The target is an anti-sigma factor antagonist.

Target sequence: MSPRYGTRFADTGATATLLRITTTTGSGAARIVHLNGQVDQDQRLRLESALERAVADRPPRLVVDLAGLGFCDSTGLNALLKTRIAARAAGLPLVLAAPTSQTRRLLEITGADEVFTIYDSVRAALADTAAHTE

Starting binder: SLPPEIRKILDDIEGGKLPEIARDPDRALDIIGELTQHYQEQGDHARVRAGLRLLVRIHAIANQ

This is the structural model for those sequences.
């Protein structure tokens, strides 16, 4: 079963449970954390640790790139919410970028779009934050 | 169906009330997150969505 036919929930595809987390630096020294794959219980600590480290490194800004993430489980959303609490405590701007249409819909029906700043693309997130002096 | 205590919390939020659990958002995230994960393991997509909405609402209330 190819990733295109995998489900957004749990045990329907073993290859769909892999999460790859990569970090790049964008304009203005923004830290970009790219999430690719799916998050389940087995990946919870890896995801939370990666996001905690990104906050602890105190970049000028943090962008979480959701383009590759099938975001349909509570583990991923809970990790993002915990990261938001930590970022706010550190005075660190945190934004989300490039959610798929399905992930964006989940963010909207849960109301998460009211607590996160969300951009259509990483490029948009970098352009807007780089222009903002506040 | 949703557990009665979770349904009560959702009903209160939909009615504009601040639930007691929102006073401790870290504990709320742990409790409701764990319950939502339980439903995800059972493939109960409707309850997963309800739990996620509750997590977000509690977080939003606690940080106002």
């Amino acid at each position: 079963m190819s990733p295109r036919y995998g489900t957004r929930f749990a045990d329907t595809g073993a290859t769909a449970t892999l999460l790859r987390i990569t970090t790049t630096t964008g304009s203005g020294a923004a830290r970009i954390v790219h999430l690719n794959g799916q998050v389940d219980q087995d990946q919870r600590l890896r995801l939370e640790s990666a996001l905690e480290r990104a906050v602890a490194d105190r970049p000028p800004r943090l962008v979480v790139d959701l383009a590759g993430l099938g975001f349909c489980d509570s583990t991923g959303l809970n990790a993002l919410l915990k990261t938001r609490i930590a970022a706010r405590a550190a005075g660190l701007p945190l934004v989300l970028a490039a959610p798929t249409s399905q992930t964006r819909r989940l963010l909207e029906i849960t109301g998460a779009d009211e607590v996160f700043t969300i951009y259509d693309s990483v490029r948009a997130a970098l352009a807007d934050t780089a222009a903002h002096t506040e | 169906s949703l557990p009665p205590e979770i349904r009560k919390i959702l009903d209160d939020i939909e009615g504009g009330k601040l639930p007691e659990i929102a006073r401790d958002p870290d504990r709320a995230l742990d409790i409701i997150g764990e319950l939502t994960q339980h439903y995800q393991e059972q493939g109960d997509h409707a309850r997963v969505r309800a739990g996620l909405r509750l997590l977000v609402r509690i977080h939003a209330i606690a940080n106002q």

None of these binders has been made or assayed, and every structure and binding effect described here is a prediction.

The first variant combines R49H and L55F in the binder's fourth helix. Neither original residue has known contacts, because the starting design cannot be placed reliably on the target. This variant is predicted to be a weaker binder than the start, which remains the running best. Its placement is also uncertain, so no contact explains the loss.

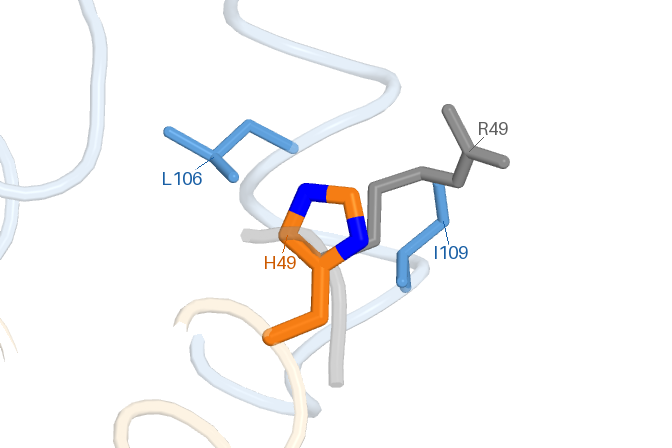
Binder replacement R49H near target L106 and I109, with the old side chain gray, the new one orange and target residues blue, as in all close-ups. Only one of the repeated predictions is pictured each time, with dashes for its possible hydrogen bonds; the description keeps to bonds found in a majority of the models.

Q37K in the binder's third helix comes with L52I and H59L in the fourth, again at positions without established partners. With these replacements, affinity for the target will probably stay put. The binding mode remains unresolved, and they are not kept.

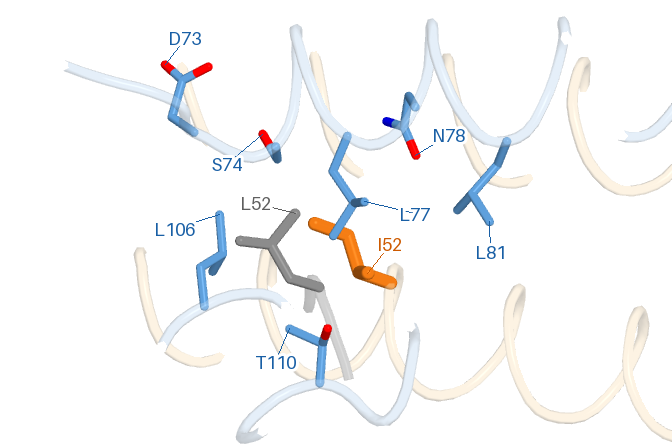
L52I with target S74, L77, L81, L106 and T110 among the residues drawn.

E34K reverses a charge on the binder's third helix, where the glutamate has no assignable contact. Placed in the running best, it is expected to leave binding about where it was. There is still no dependable model of the complex, and E34 stays.

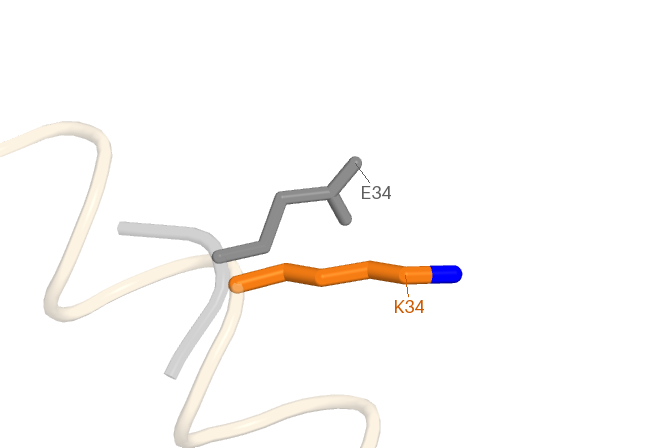
E34K, with no target residue near enough to be drawn.

A46P, G51A and V56I all fall in the binder's fourth helix, whose position on the target is so far unknown. This variant is predicted to be a stronger binder and becomes the running best. The complex now takes a definite form, with binder I56 nestled among target L77, L81, T110, G111, A112 and V115. The larger isoleucine plausibly fills this mostly nonpolar patch better than valine. P46 and A51 make no lasting target contact but may stabilize the helix, so the credit cannot be divided.

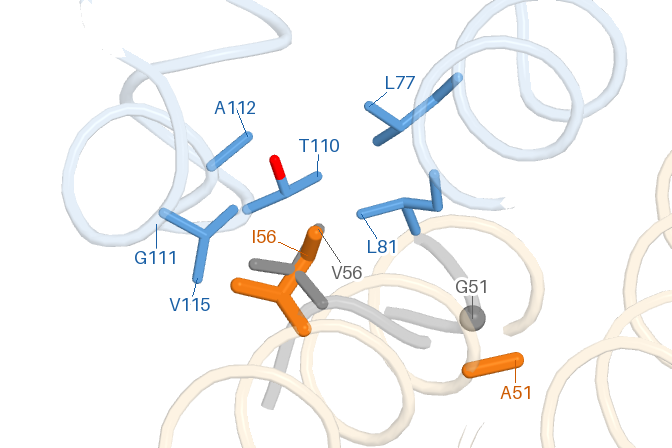
V56I and G51A with target L77, L81, T110, G111, A112 and V115.

D26A and Q42H lie at opposite ends of the binder's third helix. D26 rests against target I85, while Q42 has no persistent partner. With both replacements, affinity will probably increase greatly, and the pair joins the running best.

Neither new side chain engages the target steadily, but the binder shifts. Its L29 backbone gains a hydrogen bond to target N78, its I32 meets target L81, and its Y39 meets target L106. Binder T36 gives up a hydrogen bond to target N78, and binder L52 leaves target S74 and L77. Removing a carboxylate from beside a nonpolar side chain may allow a better fit, though neither replacement is tried alone.

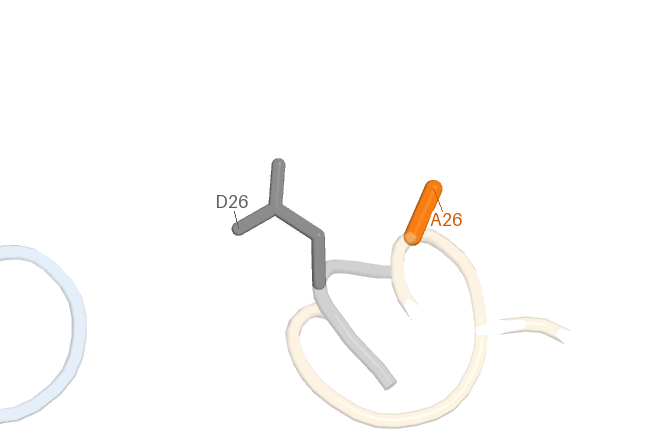
D26A, with the earlier binder overlaid on the new pose and no target residue close enough to show.

The next variant carries L29S, Q40V and A60W. Binder L29 lies against target N78, L81 and K82. Binder Q40 hydrogen-bonds to the backbone of target C72 and S74 and touches D73 and L106, while binder A60 meets target V115. Together, the replacements shift predicted binding very unfavorably and are dropped.

Binder S29 retains the backbone bond to target N78 but none of the leucine's packing, and V40 keeps only target D73. Binder W60 reaches further, adding target R84 and R88, and binder Q37 gains a hydrogen bond to target S74. These additions apparently cannot make up for the lost nonpolar surface and backbone bonds.

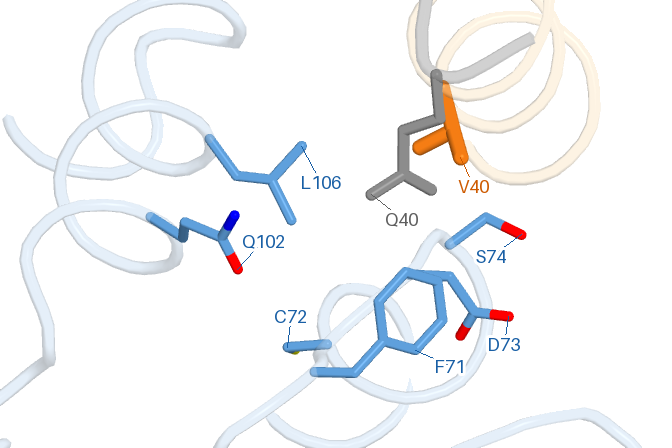
Q40V with target F71, C72, D73, S74, Q102 and L106.

Y39V shrinks a third-helix binder residue that leans on target L106 and I109. The Y39V variant is predicted to bind no differently from the running best and is not adopted. Valine loses target L106 but keeps I109, which suggests that the aromatic ring and its hydroxyl contribute little.

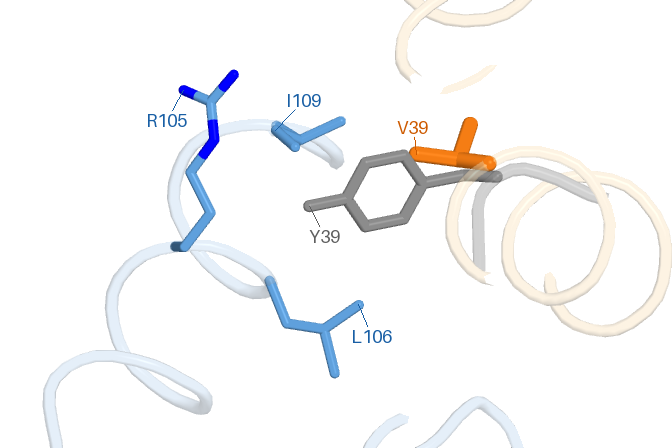
Y39V with target R105, L106 and I109.

R57K alters a fourth-helix binder residue that forms a salt bridge with target E114. With this replacement, affinity will probably hold steady, so the arginine stays. Lysine only grazes target E114 and V115, and binder Q64 loses its hydrogen bond to target R88. Neither polar link seems essential, perhaps because water competes well for such groups.

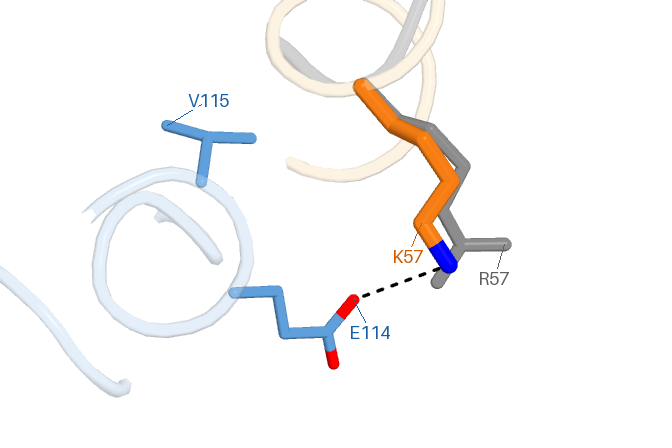
R57K with target E114 and V115.

L29K and R53L exchange nonpolar and charged character on the two contacting helices. Binder L29 covers target N78, L81 and K82. Binder R53 hydrogen-bonds to the target E108 backbone, lies along T110 and G111, and forms a salt bridge with E114. In the running best, the pair is predicted to shift binding sharply for the worse and is discarded.

The binder can no longer be placed with confidence. Lysine would bring a positive charge beside target L81 and K82, and leucine cannot make the arginine's polar bonds. Either could be responsible.

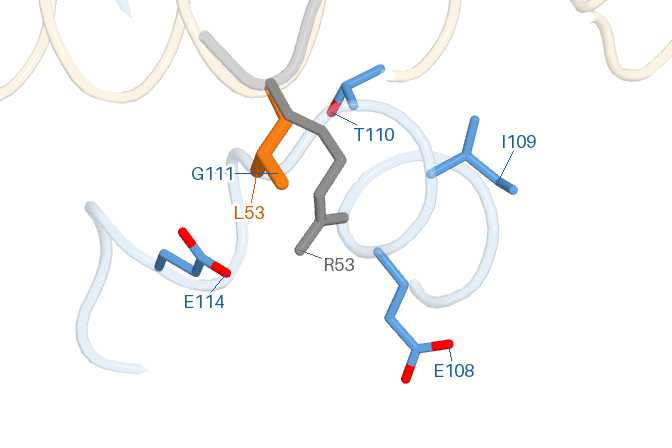
R53L overlaid on the running best's pose, with target E108, I109, T110, G111 and E114.

Y39W, Q40I and R49L come next. Binder Y39 contacts target L106 and I109, binder R49 also meets I109, and binder Q40 bonds to the target backbone at C72 and S74. This variant is predicted to be a far weaker binder and is set aside. It has no reliable placement, so the cause is uncertain. Isoleucine, like valine earlier, cannot hydrogen-bond through its side chain at position 40, and the tryptophan may also crowd the interface.

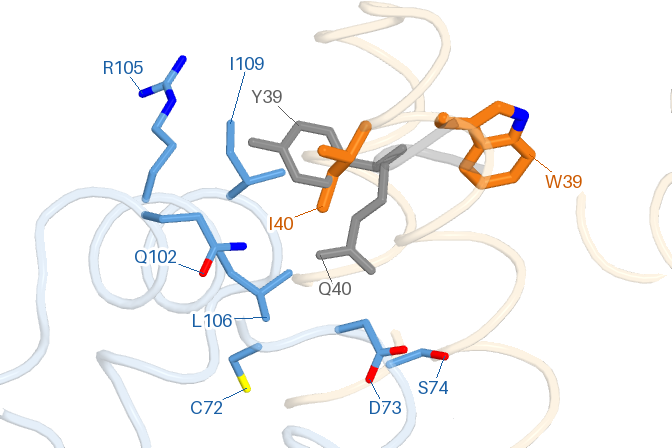
Q40I and Y39W overlaid on the running best's pose, with target C72, D73, S74, L106 and I109 among the residues drawn.

I32T, Q40M and R57Q change the binder residues that respectively touch target L81, bond to the target C72 and S74 backbone, and pair with target E114. With all three, affinity will probably decrease, and the running best stands.

Binder T32 merely brushes target N78 and L81. Binder M40 lies against target F71 and D73 without the backbone bonds, and Q57 keeps a hydrogen bond to target E114. Since R57K gives up the salt bridge at no clear cost, positions 32 and 40 are the likelier sources of the loss.

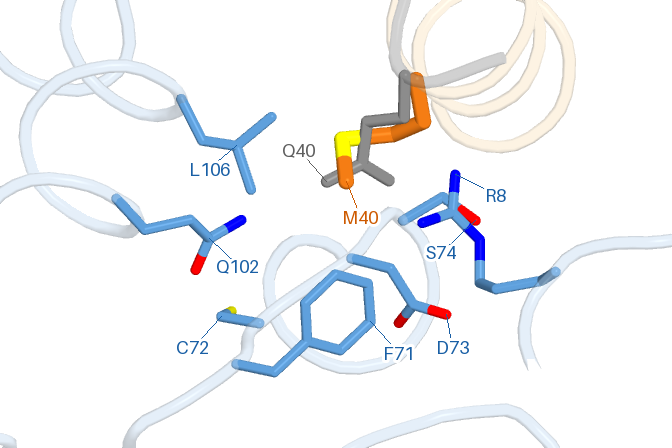
Q40M with target F71, C72, D73, S74 and L106 among the residues drawn.

Q40H is paired with Q64D. Binder Q40 bonds to the backbone of target C72 and S74, and Q64, the binder's last residue, hydrogen-bonds to target R88. Placed in the running best, the two are expected to leave binding essentially unchanged and are not kept.

Binder H40 preserves the bond to target C72 and touches F71 and D73, while binder D64 forms salt bridges with target R84 and R88. Histidine may be a workable substitute because it can still donate a hydrogen bond, although a gain at position 64 could mask a loss at 40.

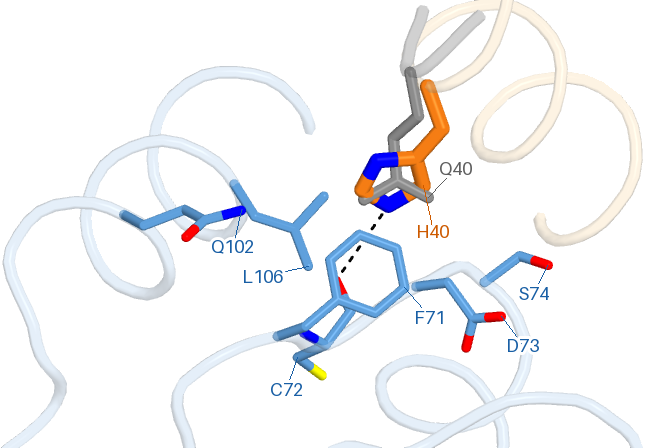
Q40H with target F71, C72, D73, S74, Q102 and L106.

P25N replaces a proline at the start of the binder's third helix that has no sustained target contact. The P25N variant is predicted to be a stronger binder and becomes the running best. Asparagine settles against target I85, and binder T36 picks up target L77, while the bond from binder Q64 to target R88 disappears. The gain belongs to this single replacement and may reflect both the new contact and a closer seating of the helix.

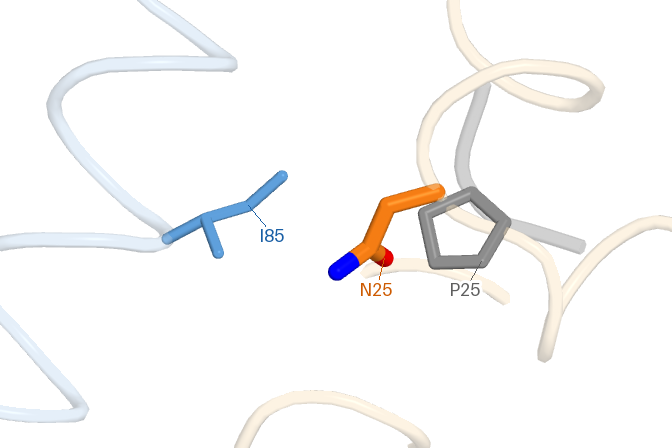
P25N with target I85.

T36W comes with R49M. Binder T36 sits against target S74 and L77, and binder R49 only skims target I109. With these replacements, affinity will probably fall steeply, so neither is retained.

The tryptophan spreads across target F71, D73, S74, L77 and L106, and the methionine rests on target I109. However, binder Q40 loses target D73 and its bond to the S74 backbone, and binder I56 loses target L81. The bulky ring may wedge the surfaces apart, though R49M could contribute.

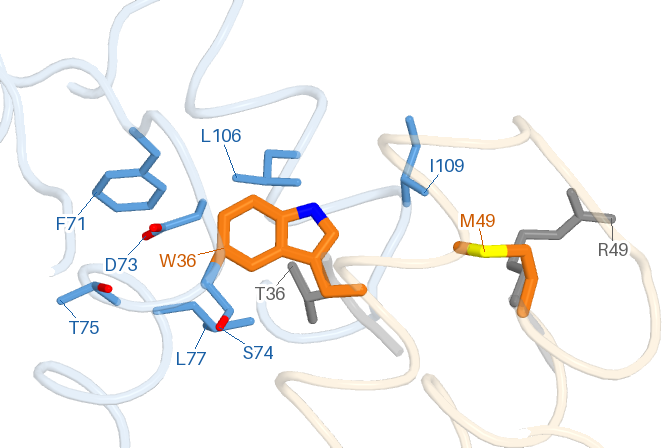
T36W and R49M with target F71, D73, S74, T75, L77, L106 and I109.

L52V shortens a fourth-helix binder residue that touches target T110. In the running best, it is predicted to leave binding much as it was, and the leucine stays. Valine still reaches target T110, which binder T36 now meets as well. A smaller nonpolar side chain appears sufficient here.

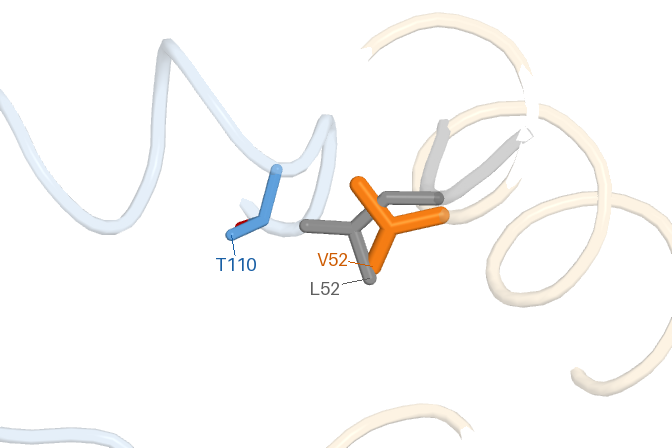
L52V with target T110.

G33Y, Q40H and L52E are combined. Binder G33 lightly contacts target S74 and N78, Q40 bonds to the target backbone at C72 and S74, and L52 lies against target T110. This variant is predicted to be a much weaker binder and is not carried forward.

No trustworthy pose emerges. Q40H appeared earlier without a net penalty, so suspicion falls on the other two. Tyrosine may not fit where glycine faces the target helix, and glutamate may bury a charge at a position that accepts leucine or valine.

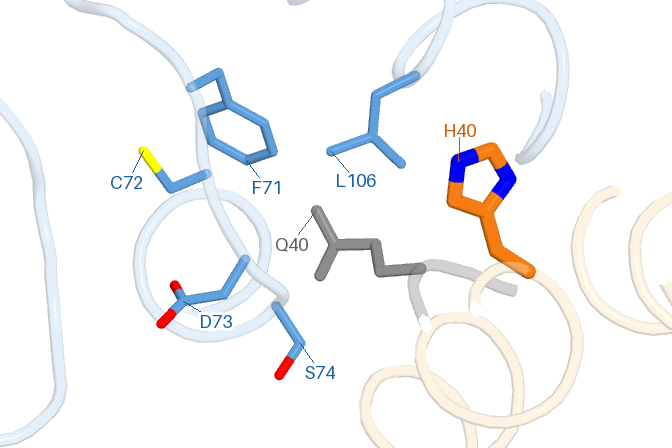
Q40H overlaid on the running best's pose, with target F71, C72, D73, S74 and L106.

I32T, Y39F and I56V each trim a binder side chain. I32 touches target L81, Y39 touches target I109, and I56 spans target L81, T110, A112 and V115. With this set, affinity will probably decrease, and the running best is unchanged.

Binder F39 keeps target I109, but T32 makes only glancing contacts and V56 retains just target V115. Both isoleucines have withdrawn from target L81, so thinner nonpolar packing is the likely cause. This agrees with the earlier variants containing I32T and V56I.

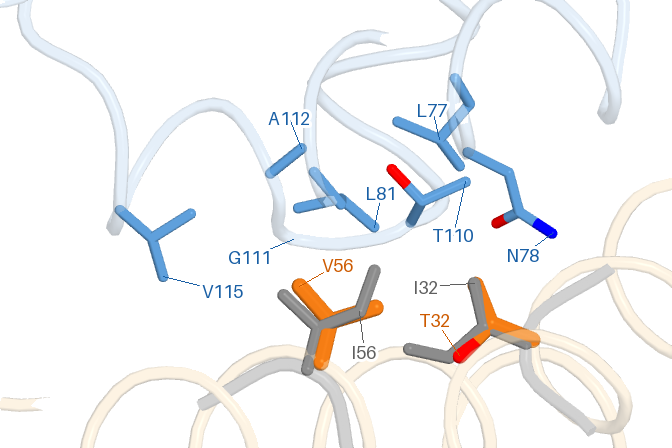
I56V and I32T with target L77, N78, L81, T110, G111, A112 and V115.

D44E and R53H alter the binder's connecting loop and fourth helix. D44 has no stable target partner, whereas R53 bonds to the target E108 backbone, lies over T110 and G111, and pairs with E114. Placed in the running best, the replacements shift predicted binding unfavorably and are left out.

Binder E44 just reaches target I109, and H53 hydrogen-bonds to the target backbone from E108 through G111. Yet the salt bridge to target E114 is gone, and binder I56 slips off target L81. The arginine's charge and reach may matter more than the added bonds, although D44E is not separated from R53H.

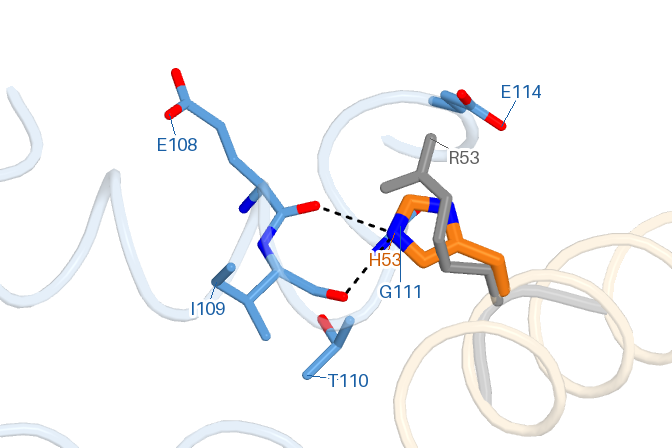
R53H with target E108, I109, T110, G111 and E114.

The best design overall is the P25N variant, which also carries D26A, Q42H, A46P, G51A and V56I. It has a confidently modelled interface and is predicted to bind far better than the start.

Final binder: SLPPEIRKILDDIEGGKLPEIARDNARALDIIGELTQHYQEHGDHPRVRAALRLLIRIHAIANQ

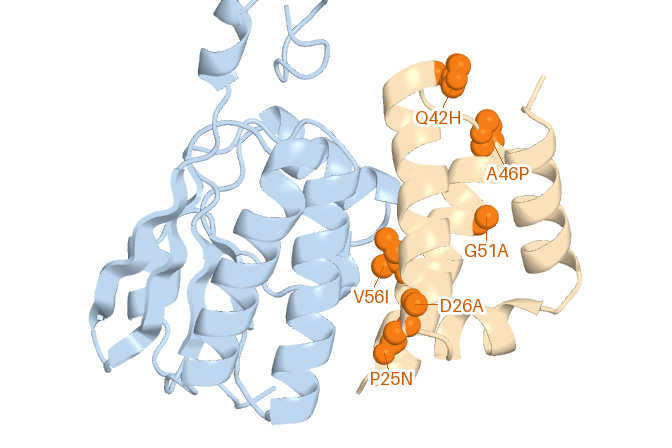
The whole final complex, with the target pale blue, the binder pale orange and side chains that differ from the start as orange spheres.

The predictions favor a binder whose third and fourth helices cover target L81 and its neighbors with substantial aliphatic side chains: leucine at 29 and isoleucine at 32 and 56. Binder N25, H59 and N63 extend that surface to target I85, and A60 meets target V115. Asparagine at 25 is the one gain traced to a single replacement, while A26 and H42 are best kept as a pair.

The favored polar anchors are a hydrogen-bond donor at binder position 40, glutamine or possibly histidine, for the target backbone around C72, and arginine at 53 for the target E108 backbone and E114. Binder positions 39 and 52 accept valine, position 57 accepts lysine, and added salt bridges from position 64 bring no evident net benefit.

The predictions argue against bulky rings at binder positions 33 and 36, nonpolar side chains at 40, polar or charged ones at 29, 32 and 52, valine at 56, and replacing R53. These warnings all come from combined replacements, so each is provisional. In this series, preserving the fit around target L81 and the polar anchors appears to count for more than adding contacts.